Redesigning an antibody against a Nocardiopsis immunity protein

The target is an immunity protein from a contact-dependent growth inhibition system of Nocardiopsis dassonvillei, and the sequence used here may cover just one domain.

Target sequence: MNRYKYRYDMIEHLFTAYLHQDWTIDGDSLEEVFQNVEPLQLLAPKIHGQIGQLLEENPTNEELEELFWGQWQTGYEPDDPEGEDWVGTLKRIMDICEGYMDKKSSREGE

The binder is an antibody Fv, starting as: VH: QVQLVQSGAEVKKPGSSVKVSCKVSGGSFKDDAFNWVRQAPGQGLEWMGRIIVVLGEINYAQKFQGRVTITADESTSTAYMELSSLRSEDTAVYYCARLDLLFDDYIWGQGTMVTVSS VL: DIQMTQSPSSLSASVGDRVTITCQASQDIGLSVNWYQHKPGKAPNLLISDASNLQTGVPSRFSGSGSGTHFTFTISSLQPEDIATYYCQHDYFFNTGTFGQGTKLEIK

Here is the predicted structure of the unmutated complex.
């Protein structure tokens, strides 16, 4: 059993509910999926935090492959033009999430 | 100010159903999740289920699966919990608890006393 | 469903004492534990989220720690207003929100 399976509900939800086998119905890229799916924008701070926690555990790419493809059965594949592995994909998702976290900060500054 | 107002106390007979409402005023409803929690006299808190409104996603505690139905009505900003096949041990105060997903802030309703007696 | 086993069931302590309450999860749940304070006649009050994150406005004498299957809630110096029943809760947002059995805290 993968030791991460029951620890990251926000990551699990992203990959099982939106990045499923037919995920491109919501967009042609991770950026477009987040842009087109309002619930992901709302959850972005929580997704960002859990990815950070996961990466701090220093998972191997093999562990992440077993988690994402073996356990959660995501349809998403890391983007090969950049030679990206799962760690790189997770970091890119964190960057995307950061773009939506400024909404809350901006509202508080008013 | 966001407020949660629950429906009033109810007295029910065994075998019947109860539907408790939780109306949100003063805030956004779509960005909310609602937990339903009960407490029987002399007992601890018991989680019954959750609805995440923006997702339309609902999860039930296994104990209540098949007897509980949780819904939300965006047009009236009201969450509902219906418990069927009532027994005397379902006598409890029923709470709705709202999580504002944008601000990560919890607000609880005042509670609804449901008494099941013959 | 994941079960949360809380210990002790009740606790009597003096003002100024350090109070410790523990919670055991039936499987590894990472940091997915909240701690609630519940006083008679009031709604439950969230004190700590994600095992250790103190909620806004909650006094610093309250703290939480742990990960995996074992979690600890601590009041560093008990105050008279801390008389309540305390609950751990496993909150796996897209799945469950199970409460422990509670710990009734009384002042000697």
């Amino acid at each position: 059993m993968n030791r991460y399976k029951y620890r990251y509900d926000m990551i699990e939800h992203l990959f099982t509910a939106y990045l499923h086998q037919d995920w491109t119905i919501d967009g042609d890229s991770l950026e477009e999926v987040f842009q087109n799916v309002e619930p992901l924008q709302l959850l972005a701070p929580k997704i960002h935090g859990q990815i950070g926690q996961l990466l701090e555990e220093n998972p191997t790419n093999e562990e992440l492959e077993e988690l994402f493809w073996g356990q959660w059965q995501t349809g998403y594949e890391p983007d090969d033009p950049e030679g990206e592995d799962w760690v790189g994909t997770l970091k890119r998702i964190m960057d995307i999430c950061e773009g939506y976290m400024d909404k809350k900060s901006s509202r508080e500054g008013e | 100010q966001v407020q949660l107002v629950q429906s009033g106390a109810e007295v029910k007979k065994p075998g019947s159903s109860v539907k408790v409402s939780c109306k949100v005023s003063g805030g956004s409803f779509k960005d909310d999740a609602f937990n339903w929690v009960r407490q029987a006299p002399g007992q601890g808190l018991e989680w019954m289920g959750r609805i995440i409104v923006v997702l339309g996603e609902i999860n039930y505690a296994q104990k209540f699966q098949g007897r509980v139905t949780i819904t939300a009505d965006e047009s009236t900003s009201t969450a509902y919990m219906e418990l069927s096949s009532l027994r005397s041990e379902d006598t409890a105060v029923y709470y709705c608890a709202r999580l504002d997903l944008l601000f990560d802030d919890y607000i609880w309703g005042q509670g609804t006393m449901v008494t099941v007696s013959s | 469903d994941i079960q949360m086993t809380q210990s002790p069931s009740s606790l009597s302590a003096s003002v100024g004492d350090r109070v410790t309450i523990t919670c055991q999860a039936s499987q590894d749940i990472g940091l997915s534990v909240n701690w609630y304070q519940h006083k008679p006649g009031k709604a439950p009050n969230l004190l700590i989220s994600d095992a250790s994150n103190l909620q806004t406005g909650v006094p610093s004498r309250f703290s939480g720690s742990g990960s995996g299957t074992h979690f600890t809630f601590t009041i560093s110096s008990l105050q008279p207003e801390d008389i309540a029943t305390y609950y751990c809760q496993h909150d796996y947002f897209f799945n469950t929100g199970t409460f422990g059995q509670g710990t009734k805290l009384e002042i000697k």

The site is largely helical, with greasy side chains such as M10, P39 and L42 among charged ones such as R7, D9 and K46. Numbering runs sequentially along each chain, without an antibody scheme. Binder residues carry the prefix VH or VL, and unprefixed residues belong to the target.

All structures and binding changes here are computed, not measured. Each mutant is built on and compared with the best design so far, called the working design.

1. With VH D104S and VL L31F/F94E installed, the binder is predicted to be weaker. The VH serine gives up a salt bridge to K46. VL E94 hydrogen-bonds to H13 but loses the phenylalanine's packing on D9 and M10, while VL F31 only grazes the target. The salt bridge from VL D28 to R7 also goes, so no single replacement can be blamed.

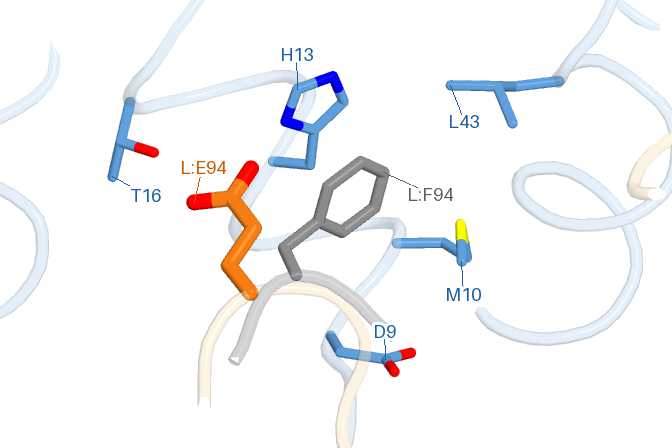
VL F94E beside D9, M10 and H13, with the old side chain gray, the new one orange and target residues blue. In every panel, a dashed line is a polar contact in that particular model; the description keeps to bonds found in a majority of the models.

2. Mutant VH D31E/L102M with VL Y92S shows a predicted gain in affinity and becomes the working design. The longer VH E31 forms a salt bridge with K104, though it also nears the like-charged E108. Flexible VH M102 lies against P45 and K104, where leucine touched L42, R107 and K104. VL S92 surrenders the tyrosine's packing along Y6 to D9 and its hydrogen bonds to D9 and E12. The set wins despite that loss, but the credit cannot be divided.

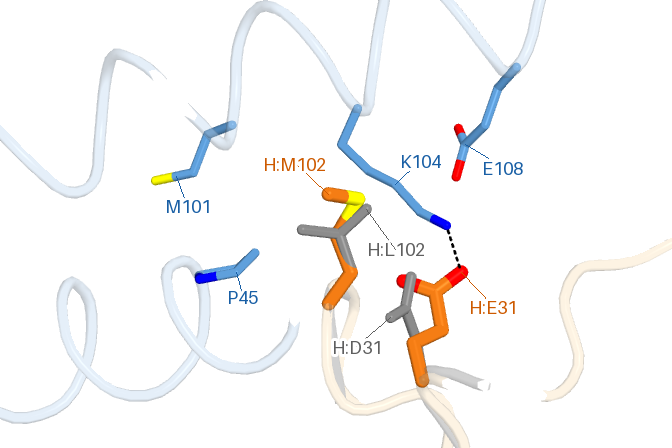
VH L102M and VH D31E near P45, K104 and E108, with the old binder overlaid on the new pose.

3. The VL L31M mutant's affinity probably stays level with the working design. Methionine, like leucine, only brushes R7 from CDR-L1, so the interface gains nothing obvious. Leucine stays.

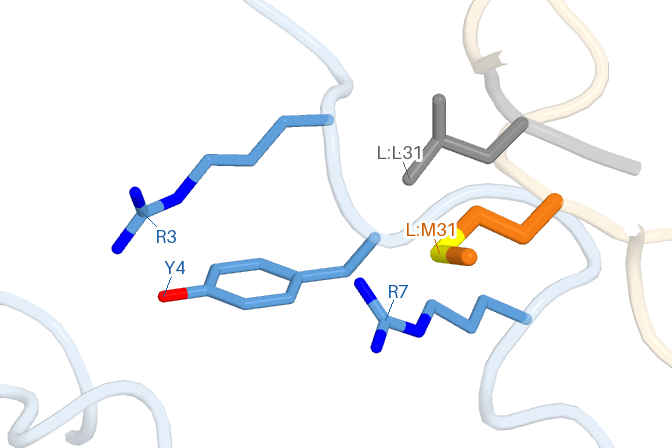
VL L31M near R3, Y4 and R7.

4. With VL L31Y installed, the binder is expected to be stronger. Where leucine skimmed R7, tyrosine rests against Q53. Its long, flat ring with a polar tip plausibly suits an exposed glutamine, making a contact that the aliphatic side chains miss. This replacement is carried forward.

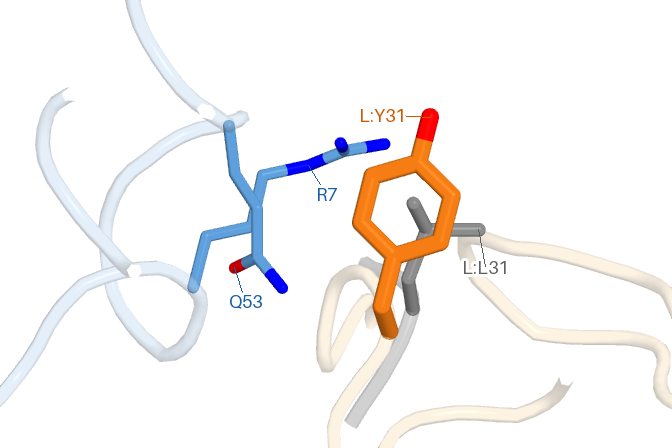
VL L31Y with R7 and Q53, the old binder overlaid on the new pose.

5. Mutant VH L101I with VL D28W/F93V shows a large predicted loss in affinity. VH I101 loosens the leucine's contact with K46. VL W28 lies on Y6 and has no charge to pair with R7. Small VL V93 loses the phenylalanine's packing on D9, M10 and K46, along with its backbone hydrogen bond to D9. The whole binder shifts as these anchors give way.

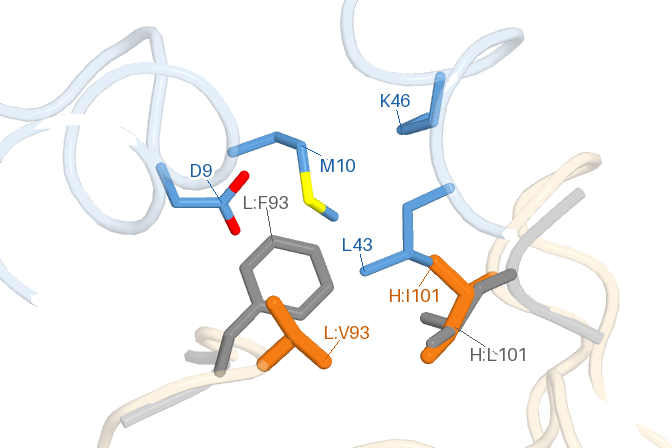
VH L101I and VL F93V among D9, M10, L43 and K46, with the old binder overlaid on the new pose.

6. The VH L55Y mutant's affinity probably sinks far below the working design. Tyrosine keeps this CDR-H2 position's contacts with H13, P39 and L43 and adds Y18, which looks harmless locally. Elsewhere, though, VH L101 leaves K46, VH M102 leaves P45 and VL F93 stops packing on D9. The ring may be too bulky to fit without disturbing the other loops.

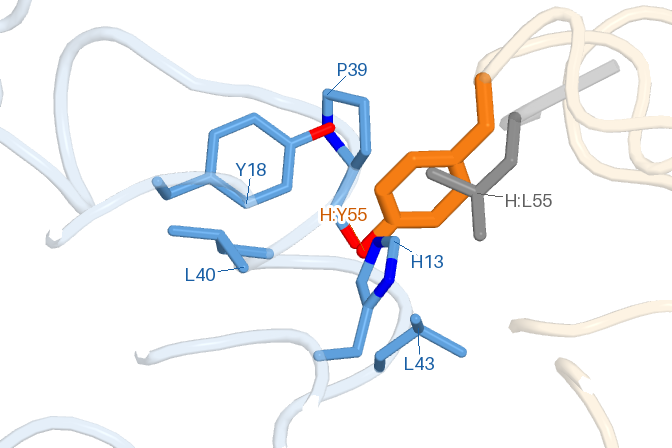
VH L55Y among H13, Y18, P39 and L43.

7. With VL F93M installed, the binder is predicted to be equivalent. Methionine keeps M10 but drops the contacts with D9 and K46, suggesting that an aromatic ring is optional at this CDR-L3 position. The working design keeps phenylalanine.

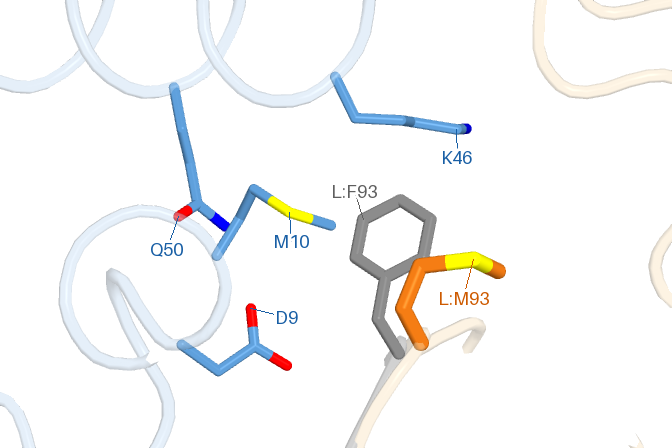
VL F93M near D9, M10 and K46.

8. Mutant VH L55I shows no real change in predicted affinity and is set aside. Isoleucine still meets H13 and P39, though it lets go of L43. An aliphatic side chain of leucine's size seems to be enough here.

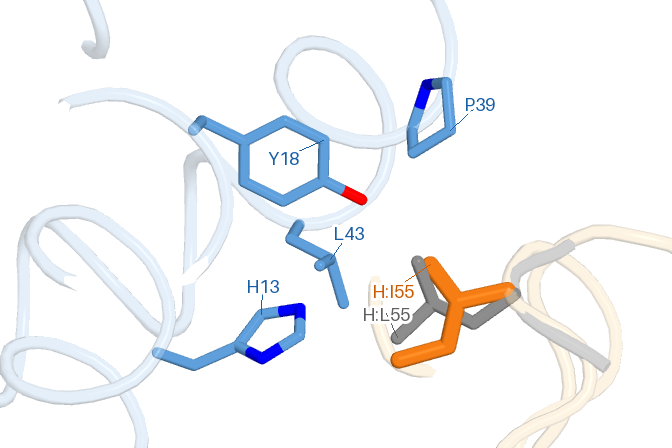
VH L55I beside H13, P39 and L43.

9. The affinity of VH L101I with VL D28N/F93T probably falls far below the working design. VH I101 exchanges packing on K46 for a backbone hydrogen bond. Neutral VL N28 loses the R7 salt bridge and touches Y6 instead. VL T93 hydrogen-bonds to D9 but leaves M10 and K46. The same positions change as in mutant 5, and the new polar contacts appear not to repay the lost packing and charge pairing.

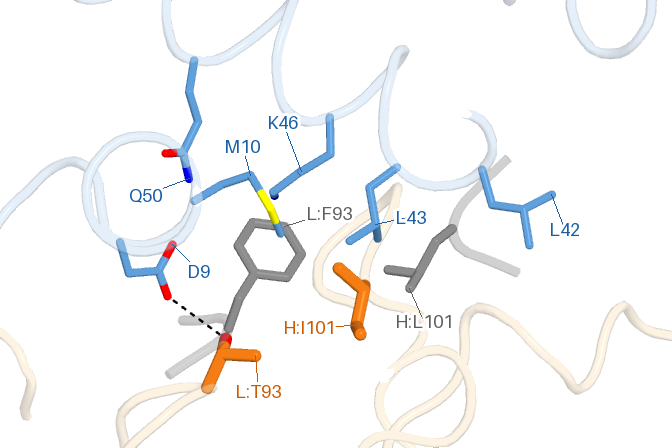
VL F93T and VH L101I near D9, M10 and K46.

10. With VH L55I/L101T/F103V installed, the binder is expected to be much weaker. VH I55 now holds only P39, VH T101 hardly reaches K46, and VH V103 loses the phenylalanine's contacts with K104 and S105. Since VH L55I is tolerated alone, shortening the CDR-H3 side chains is the likelier cause.

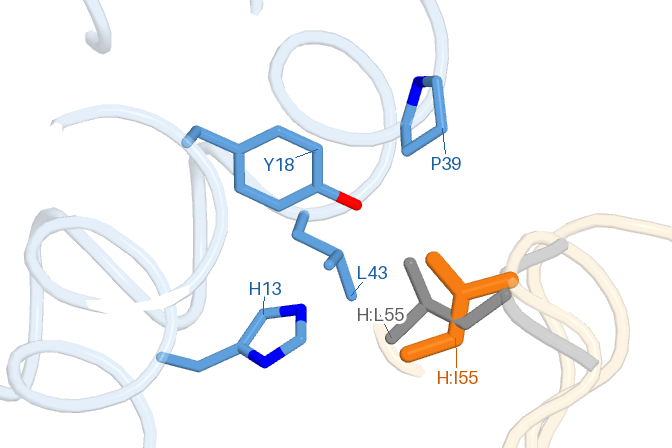
VH L55I with H13, Y18, P39 and L43.

11. Mutant VH L101H shows a predicted loss in affinity. Leucine leaned on K46, whereas the more polar histidine finds no lasting partner. The binder shifts, VH M102 leaves L42 and P45, and VH D100 takes over the K46 salt bridge from VH D104. This lone replacement suggests that leucine helps seat the whole of CDR-H3.

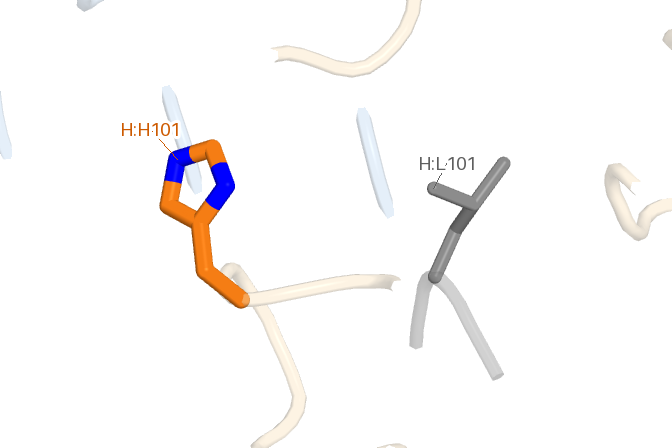
VH L101H, with the old binder overlaid on the new pose and no target residue close enough to draw.

12. The affinity of VH F103L/D104Y with VL N95D probably stays level with the working design. VH L103 keeps K104 but not S105, and VL D95 settles against Y6. VH Y104 forfeits the K46 salt bridge, but VL D50 picks up that lysine and hydrogen-bonds to Q53, which may compensate. None of these replacements is kept.

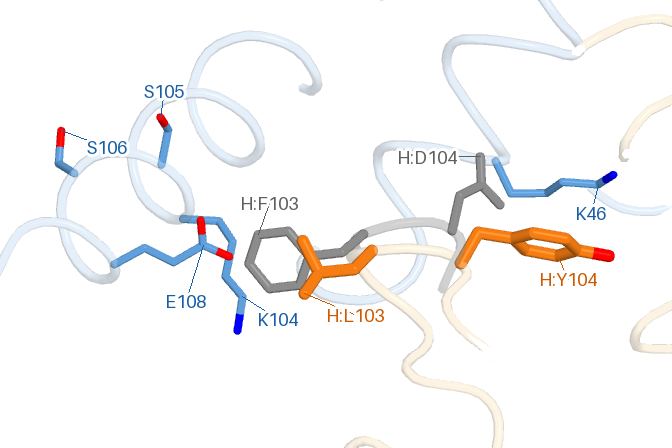
VH F103L and VH D104Y near K46, K104 and S105.

13. With VH F103Y installed, the binder is predicted to be about as good, and phenylalanine stays. The ring remains on K104 and trades S105 for E108, with no apparent benefit from the added hydroxyl.

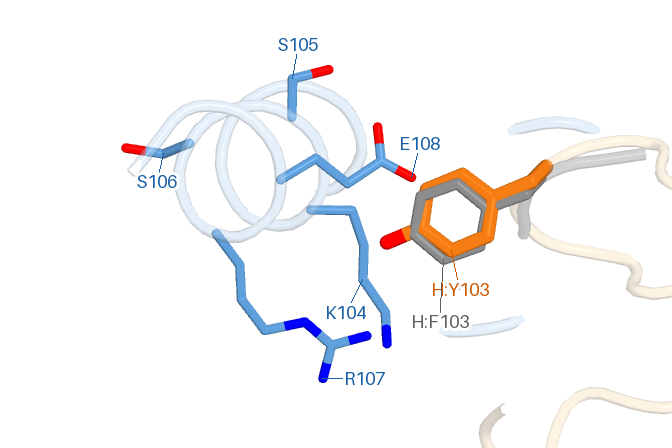
VH F103Y beside K104, S105 and E108.

14. Mutant VH K30R shows a predicted gain in affinity and becomes the working design. Lysine already forms a salt bridge from CDR-H1 to E38, and arginine keeps it while also packing against that residue. The broad, flat guanidinium group probably makes a closer fit with the same charge.

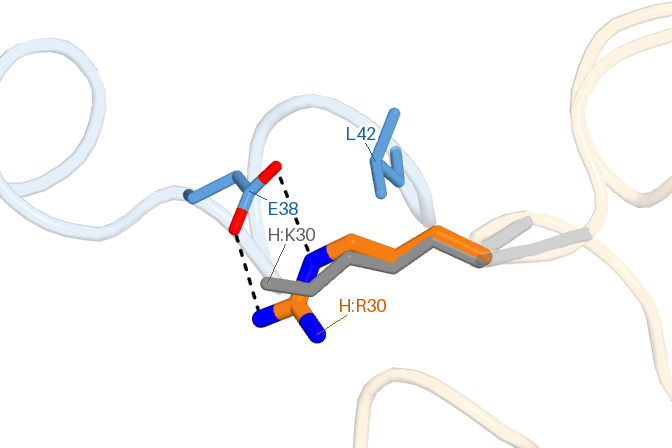
VH K30R near E38 and L42.

15. The affinity of VH D104L with VL F93L/G97S probably matches the working design. VH L104 swaps the salt bridge for packing on P45 and K46, a reminder that lysine has a greasy stem as well as a charged tip. VL L93 keeps K46 but loses D9 and M10, and VL S97, like glycine, stays off the target. The mutant is not adopted.

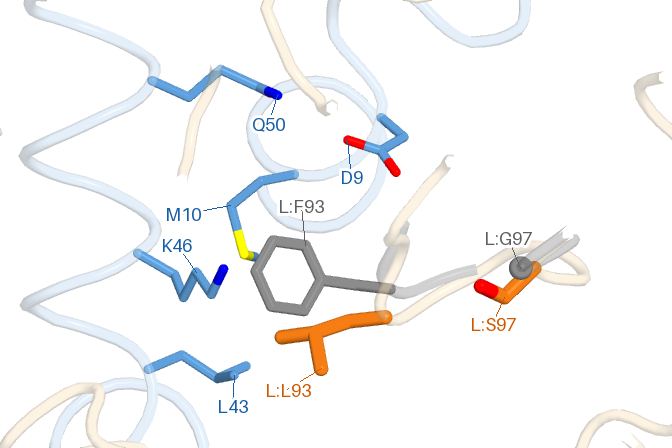
VL F93L and VL G97S, with D9, M10 and K46 drawn.

16. With VH R30W/L99F and VL S32D installed, the binder is expected to be far weaker. VH W30 loses the E38 salt bridge and barely reaches the target. VL D32 puts a negative charge near D9, where serine was neutral. VH F99 gains packing on K46, but VH L101 loses it, and VH L55 leaves H13 and L43. The unfavorable charge changes are plausible culprits, though neither is tested alone.

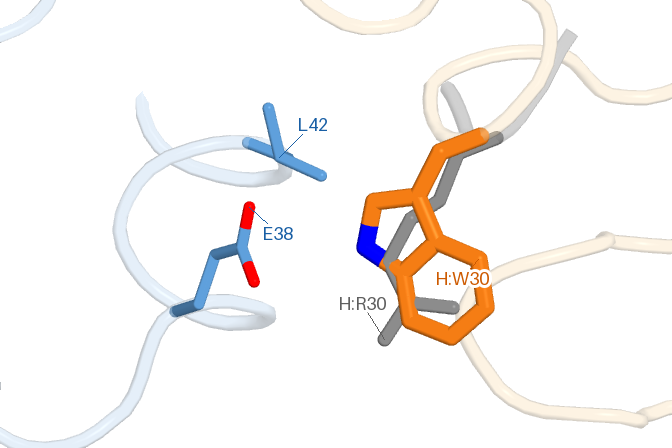
VH R30W near E38 and L42.

17. Mutant VL Y31M/F93L/F94L shows a predicted loss in affinity and is dropped. VL M31 loses Q53. VL L93 still covers M10 and K46, and VL L94 still covers D9, M10 and H13, but both lose their backbone hydrogen bonds to D9. Mutants 3 and 4 point to the missing tyrosine as part of the cost.

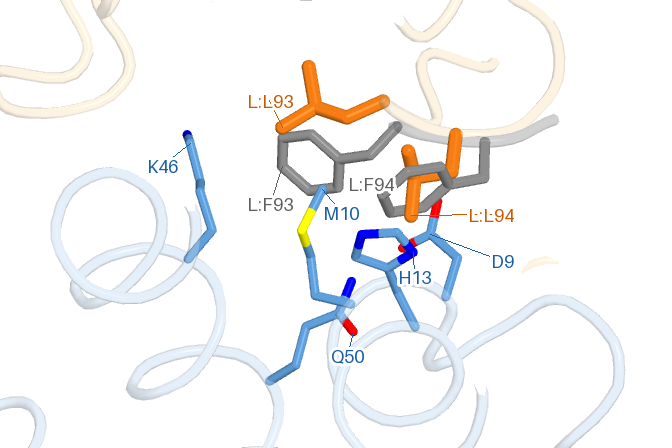
VL F94L and VL F93L among D9, M10, H13 and K46.

The best design is mutant 14, which carries VH K30R/D31E/L102M and VL L31Y/Y92S. It is predicted to bind far better than the starting antibody, with a confidently modelled interface.

Final sequence: VH: QVQLVQSGAEVKKPGSSVKVSCKVSGGSFREDAFNWVRQAPGQGLEWMGRIIVVLGEINYAQKFQGRVTITADESTSTAYMELSSLRSEDTAVYYCARLDLMFDDYIWGQGTMVTVSS VL: DIQMTQSPSSLSASVGDRVTITCQASQDIGYSVNWYQHKPGKAPNLLISDASNLQTGVPSRFSGSGSGTHFTFTISSLQPEDIATYYCQHDSFFNTGTFGQGTKLEIK

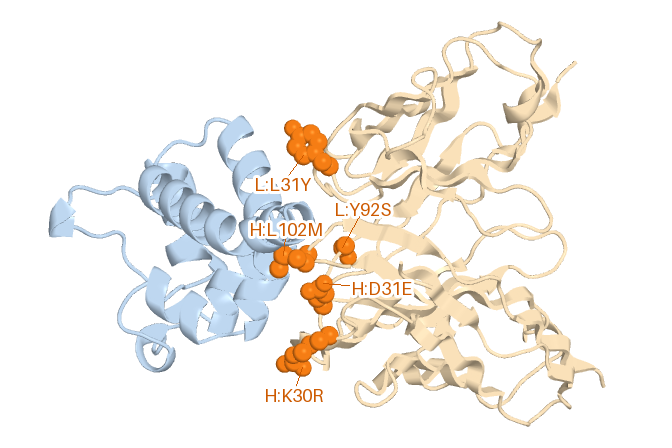
The final complex, with the target pale blue, the binder pale orange and the side chains that differ from the start as orange spheres.

The predictions favor a hydrophobic center with matched charges around it. VH 55 suits leucine or isoleucine against H13 and P39. VH 101 is best left as leucine beside K46, since every mutant replacing it fares worse. VH M102 covers L42 and P45, and VH E31 ends up against L42, though neither is tested alone. VH 103 accepts phenylalanine, tyrosine or, alongside other replacements, leucine against K104. Over D9, M10 and H13, the predictions favor sizeable hydrophobic side chains at VL 93 and VL 94, with the former tolerating methionine.

Around that center, the clearest preferences are arginine at VH 30 for E38 and tyrosine at VL 31 for Q53. Aspartate at VL 28 for R7 looks worth keeping, while VH 104 can give up its salt bridge when K46 finds another partner. The predictions argue against tyrosine at VH 55 and histidine at VH 101. On the less direct evidence of combined replacements, they also discourage small side chains at VL 93 or VH 103, removing the charges facing E38 and R7, and placing an acid at VL 32 near D9.